# Designing a minibinder for VNG_0879C

The target is UPF0212 protein VNG_0879C from Halobacterium salinarum.

Target sequence: MSNYVVAMEAAWLVRDVENSDDAIGVAVSEAGKRLNDQDLDYVEVEAGVTGCPACGEGLDAAFLAANTALVGLVLELTVFNADSDEHAQRIAKSEVGGALRDVPLEVIDVIEDGDAPAEEA

Starting binder: SNLRRAIRMLIRAFAYELTLARQAQRVVDAMGRMSPGEVVREVEIIRSFGRQVGEGFDWFIAWARSQ

Computed backbone of the complex, before any changes:
Amino acid sequence: MSNYVVAMEAAWLVRDVENSDDAIGVAVSEAGKRLNDQDLDYVEVEAGVTGCPACGEGLDAAFLAANTALVGLVLELTVFNADSDEHAQRIAKSEVGGALRDVPLEVIDVIEDGDAPAEEA
Amino acid sequence: SNLRRAIRMLIRAFAYELTLARQAQRVVDAMGRMSPGEVVREVEIIRSFGRQVGEGFDWFIAWARSQ
């Protein structure tokens, strides 16, 4: 058994915003509040990666249509004592998906605790 | 790596598409309680997001062809 850090992508719909920066802020706050309400305040929430201007890579973190936005969020948590990375992914999706029932989740990365950068030098 | 970034990009595009599909289903489920104008507005929003996400897939396709 090992501990795993699991990162997931979620797309969040936000109403009544006028620009991308506001939409990102609202999405992060709403997701964080819903997670806190379900005792999942240890789940980290942040806006996804914005595209690189030099190479044109990536989707924007937020798209606007009228006053509605679609925001890409990254959710990250540590799963303790999982049998495998596949097991850790299932646990993470189950825990977070239970709290965010209306929001599909896609796993983007799984890192076993022993694969972290060396901290004991 | 370029491959890891491309995969991350594709996963994000899928997350957007899944959320749009759920939103479309919500509109279908709510149509009986919505005015025609409300339905049109929601469909137009979904189509606009679909077009914008589609532009991201075009980027992925162009990148893949350059490999």

All structures and binding effects described here are predicted by computation rather than measured.

## Helix 1 near target E9 and L59

Q: Is R12T, in binder helix 1, likely to make the starting design stickier?

A: No, likely far less sticky. Arginine forms a salt bridge with target E9 and lies against G48 and L59. The variant has no reliable bound position, perhaps because threonine lacks both reach and charge. The start remains the reference, meaning the best design so far.

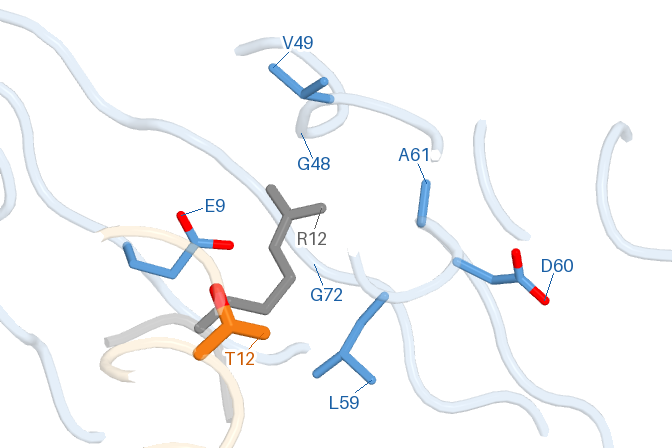
R12T overlaid on the earlier pose, with the old side chain gray, the new one orange, and target residues, including E9, G48 and L59, blue. Dashes in these pictures mark polar contacts in a single prediction; the text follows the consensus of the predictions, so the two can differ.

Q: Does the helix 1 swap A13L improve, impair or maintain predicted binding?

A: It likely improves binding and joins the reference. Both side chains only graze target L59, and nearby contacts are both gained and lost, leaving the benefit unexplained.

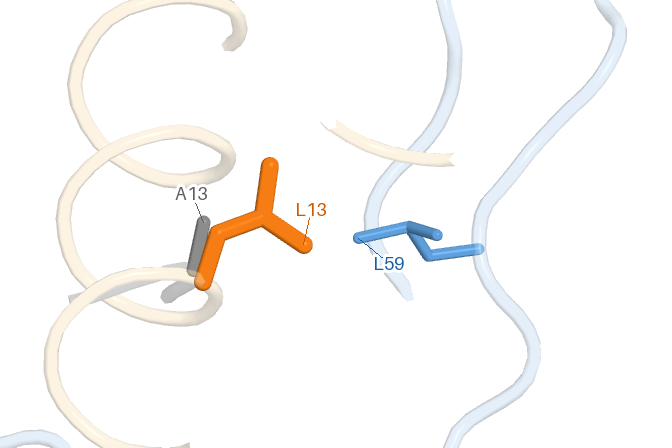
A13L beside target L59.

Q: Would M9T, in helix 1, bind any differently from the reference?

A: No, essentially no differently, as modelled. Methionine's contact with target L59 gives way to hydrogen bonds with T50 and the G51 backbone, apparently an even trade. The binder keeps M9.

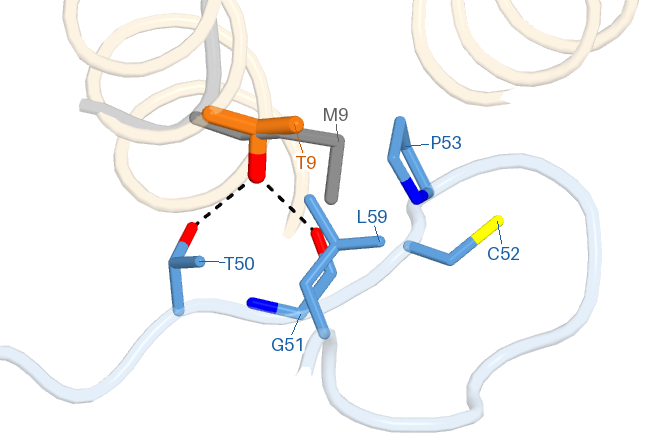
M9T near target T50, G51 and L59.

Q: Is it correct that A15L, in helix 1, outperforms the reference?

A: Yes, its predicted binding is far stronger, and the swap is kept. Alanine scarcely reaches the target, whereas leucine nestles against target E9, P104, L105 and E106. The larger nonpolar side chain probably fills unused space.

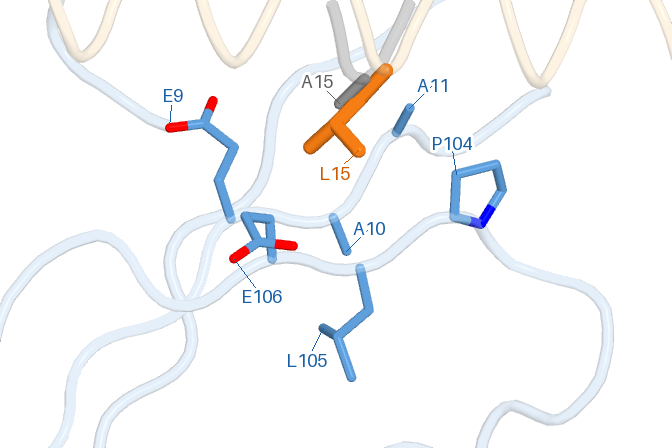
A15L among target E9, P104, L105 and E106.

## Both helices, target F63 and the flanks

Q: Are I7R and Y16F in helix 1, with F49L and W59L in helix 2, likely to make the binder stickier?

A: Yes, likely stickier, and all four carry forward. Binder R7 gains a hydrogen bond to the backbone of target I108. Binder F16 loses tyrosine's hydrogen bond to the target G72 backbone but still fits against A11, F63, L70, V71 and G72. Binder L49 retains target F63, L64, A65 and L70 while releasing T68 and A69, and binder L59 retains target C52 but not G58. No single swap can take the credit.

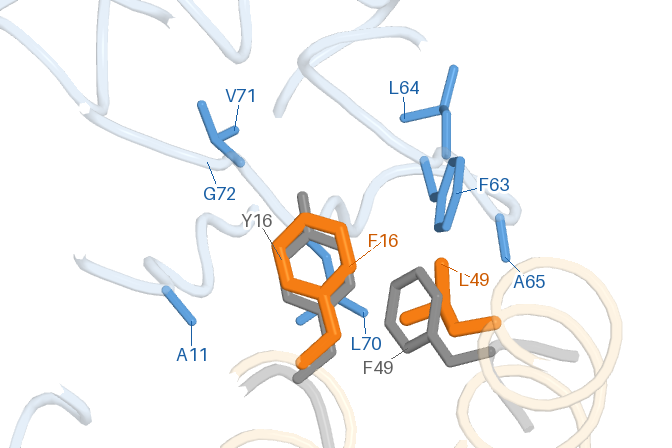
Y16F and F49L around target A11, F63 and L70.

Q: Estimate whether R7L, in helix 1, improves, impairs or maintains binding.

A: It likely maintains binding. The hydrogen bond to target I108 disappears, suggesting that it contributes little. The reference keeps R7.

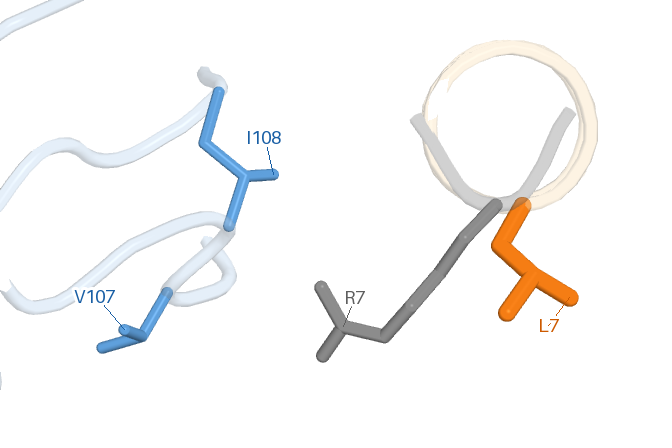
R7L near target V107 and I108.

Q: Would R26F, in helix 1, change how the binder holds the target?

A: Yes, it is predicted to bind far more weakly, and no dependable complex emerges. Arginine only brushes target L13 in the reference, so its contacts do not explain the drop.

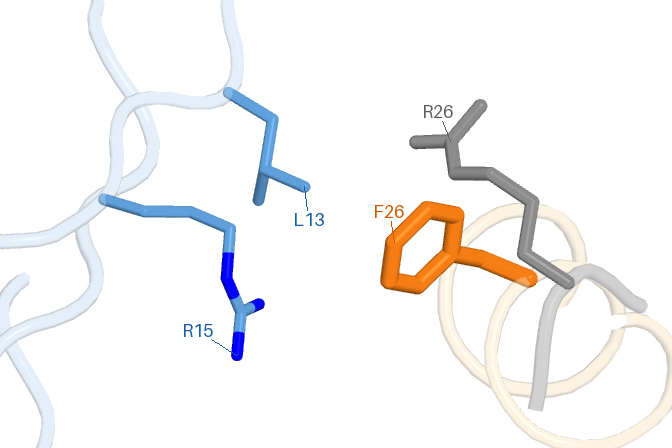
R26F overlaid on the earlier pose, near target L13 and R15.

## Helix 1 over target A11 and L70

Q: Does the helix 1 variant combining R12M, F16Y, T19A and M31I outperform the reference?

A: No, it is predicted to underperform by a wide margin. Binder M12 loses the salt bridge to target E9, and binder A19 loses the hydrogen bond to the target A11 backbone. Binder Y16 now meets target A11, L13 and P104, suggesting a displaced helix. Binder position 31 makes no lasting contact either way. The individual costs cannot be separated.

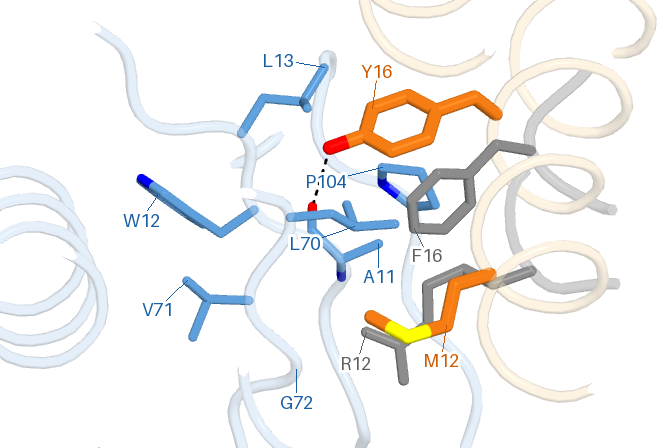
R12M and F16Y near target A11, L13, L70 and P104, with the old binder overlaid on the new pose.

Q: Is F16I alone likely to make the binder stickier?

A: No, likely less sticky. Isoleucine keeps target F63 and L70 but loses A11, V71 and G72. A shorter, branched side chain seems unable to cover this largely nonpolar patch as a ring does.

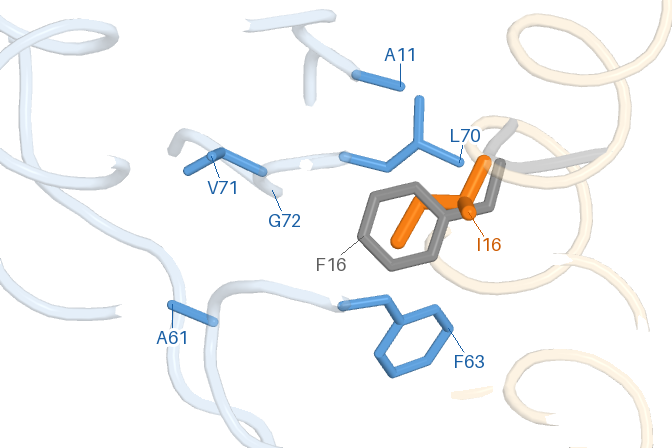
F16I facing target A11, F63, L70, V71 and G72.

Q: Estimate the effect on binding of R7K, L13F and F16A in helix 1, plus E42A in helix 2.

A: They likely impair it greatly. Binder A16 reaches only target L70, while binder F13 meets target F63 instead of L59. The swap at position 7 removes the hydrogen bond to target I108, and that at 42 removes the salt bridge to target R15. Binder R4 and R12 lose their salt bridges too. The missing ring at 16 plausibly contributes, but is not tested alone here.

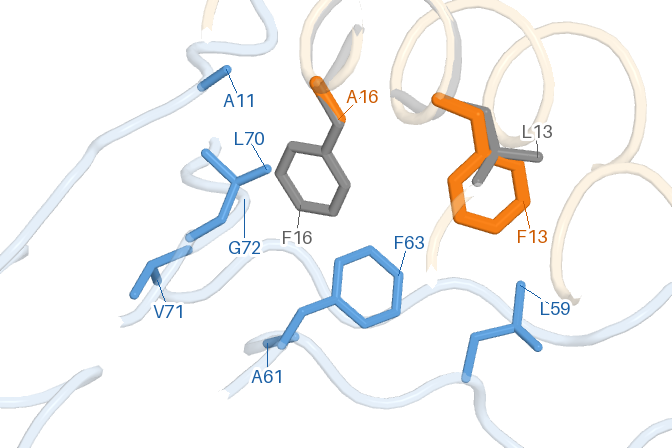
F16A and L13F near target L59, F63 and L70.

Q: Would the F16E variant bind any differently from the reference?

A: Yes, far more weakly in the prediction, with no convincing placement on the target. Burying a negative charge where the ring meets target F63 and L70 is probably costly, since glutamate must shed its surrounding water.

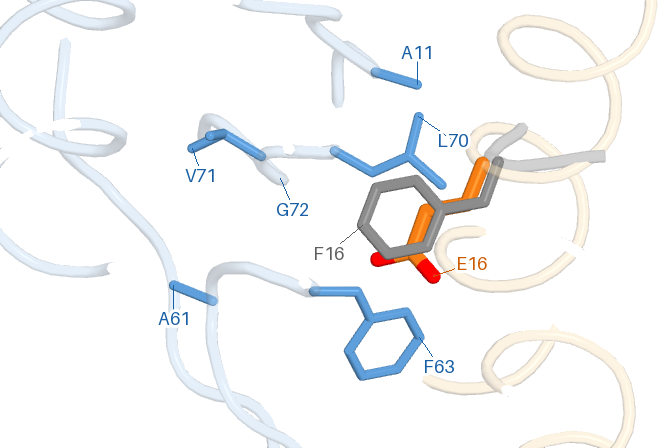
F16E overlaid on the earlier pose, near target A11, F63 and L70.

Q: Is it correct that A6L and F16I in helix 1, with L49V and Q52I in helix 2, outperform the reference?

A: No, predicted binding is far weaker, and the bound arrangement is uncertain. In the reference, binder A6 skims target P53, and binder F16, L49 and Q52 all contact target F63. The glutamine also hydrogen-bonds to the target L64 backbone, which an isoleucine side chain cannot do. F16I alone costs less, so the other swaps probably add to the loss.

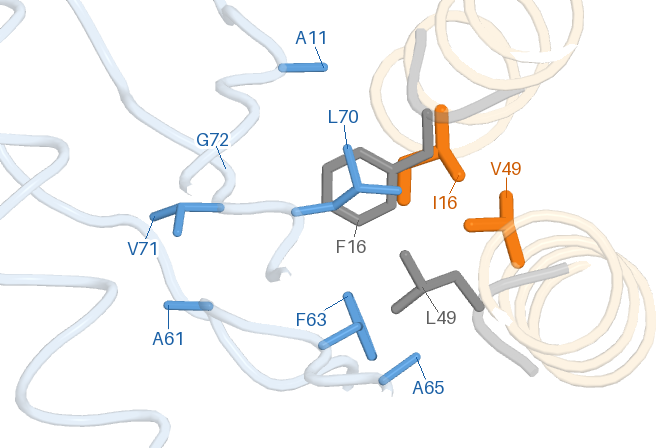
F16I and L49V near target F63, A65 and L70.

Q: Are R12L and F16G in helix 1, with S48F and G56F in helix 2, likely to make the binder stickier?

A: No, likely far less sticky. Binder L12 touches target E9 without a salt bridge, and binder G16 hardly reaches target A11 and L70. The new rings make fuller contact, at 48 with target A65 and at 56 with target L59 and F63, but apparently cannot offset the losses.

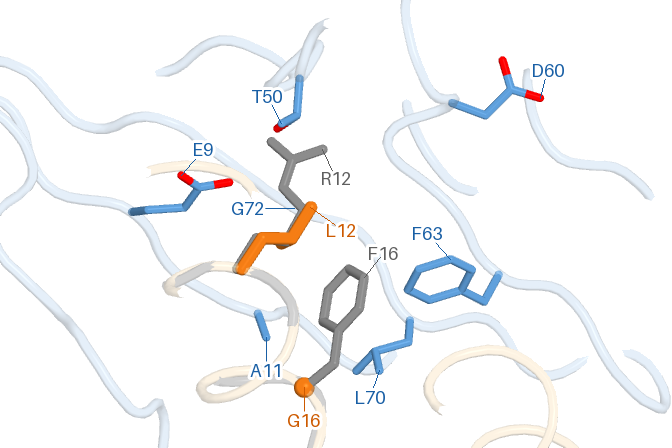
R12L and F16G near target E9, A11 and L70.

## Helix 2 against target C52 and F63

Q: Does binder swap L59F improve, impair or maintain predicted binding?

A: It likely maintains binding. Either side chain rests on target C52, and the ring finds no new partner. The reference keeps leucine.

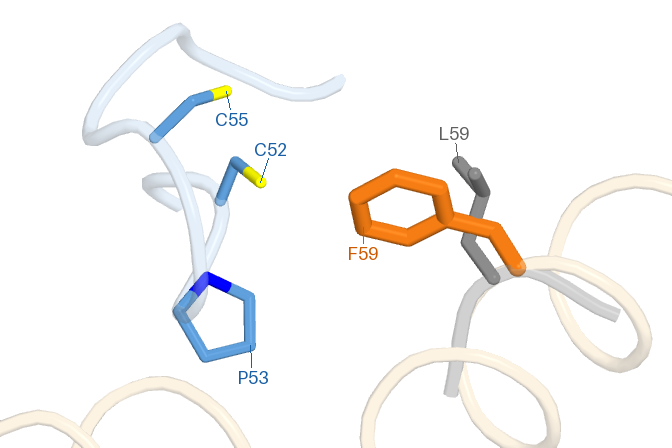
Binder swap L59F beside target C52, P53 and C55.

Q: Would V53W, in helix 2, alter binding?

A: Yes, binding is expected to weaken. Tryptophan keeps valine's contact with target F63 and adds L70, but binder R12 loses its packing against target G48 and its hydrogen bond to the D60 backbone. The added bulk may disturb the seating of helix 1.

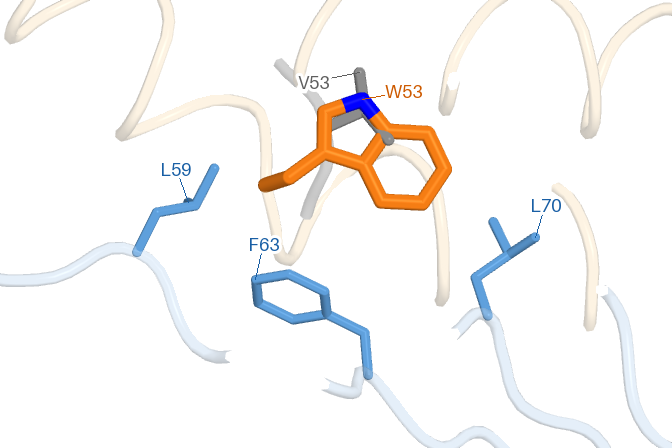
V53W near target L59, F63 and L70.

## Helix 1 beside target D102 and P104

Q: Is it correct that the R22N variant outperforms the reference?

A: No, predicted performance is on par. Asparagine keeps the hydrogen bond to the target D102 backbone but loses arginine's packing and salt bridge there, which therefore seem dispensable. The binder keeps R22.

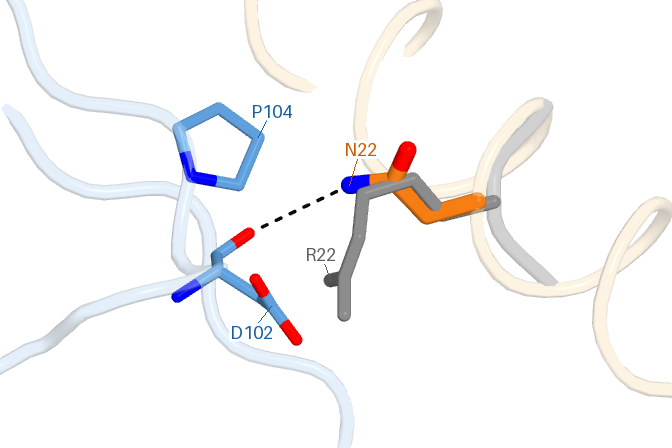
R22N beside target D102 and P104.

Q: Is T19F likely to make the binder stickier?

A: No, likely less sticky. Phenylalanine keeps contact with target L70 and adds packing against A11, L13 and P104, but gives up threonine's hydrogen bond to the A11 backbone. A small polar group appears to suit this strand better than a bulky ring.

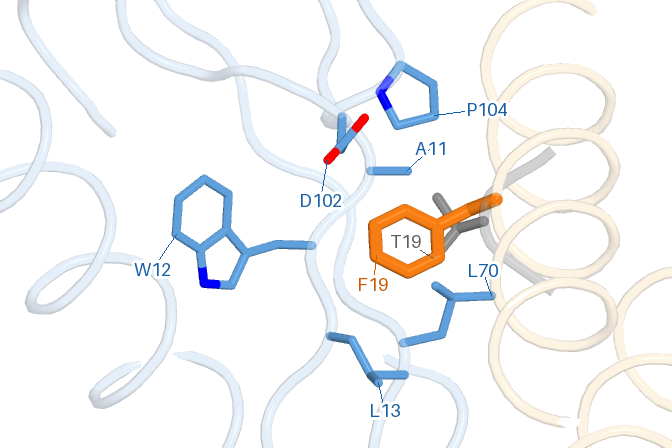
T19F among target A11, L13, L70 and P104.

## The whole interface

The best design carries I7R, A13L, A15L, Y16F, F49L and W59L, and its predicted binding is far better than the start's.

Final binder: SNLRRARRMLIRLFLFELTLARQAQRVVDAMGRMSPGEVVREVEIIRSLGRQVGEGFDLFIAWARSQ

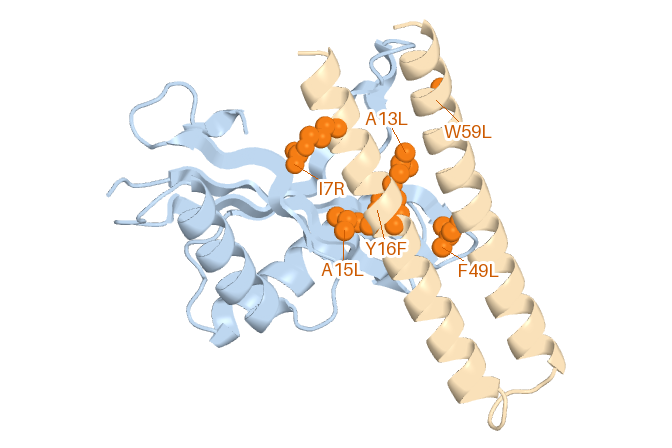
The final complex, with the target pale blue, the binder pale orange and side chains that differ from the start as orange spheres.

The predictions favor a binder whose helix 1 offers arginine at 12 to pair with target E9, leucine at 15 to fill the space beside target P104 to E106, phenylalanine at 16 to cover target A11, F63 and L70, and threonine at 19 to hydrogen-bond with the target backbone. They also prefer leucine at 13 and arginine at 26, for unclear reasons. On helix 2, moderate nonpolar side chains fit beside target F63: valine at 53 and leucine at 49, though the latter is tested only with other swaps.

Binder positions 7, 9, 22 and 59 tolerate the single swaps tried. The predictions argue against removing the charge at 12, shrinking or charging 16, and placing large rings at 19, 26 or 53.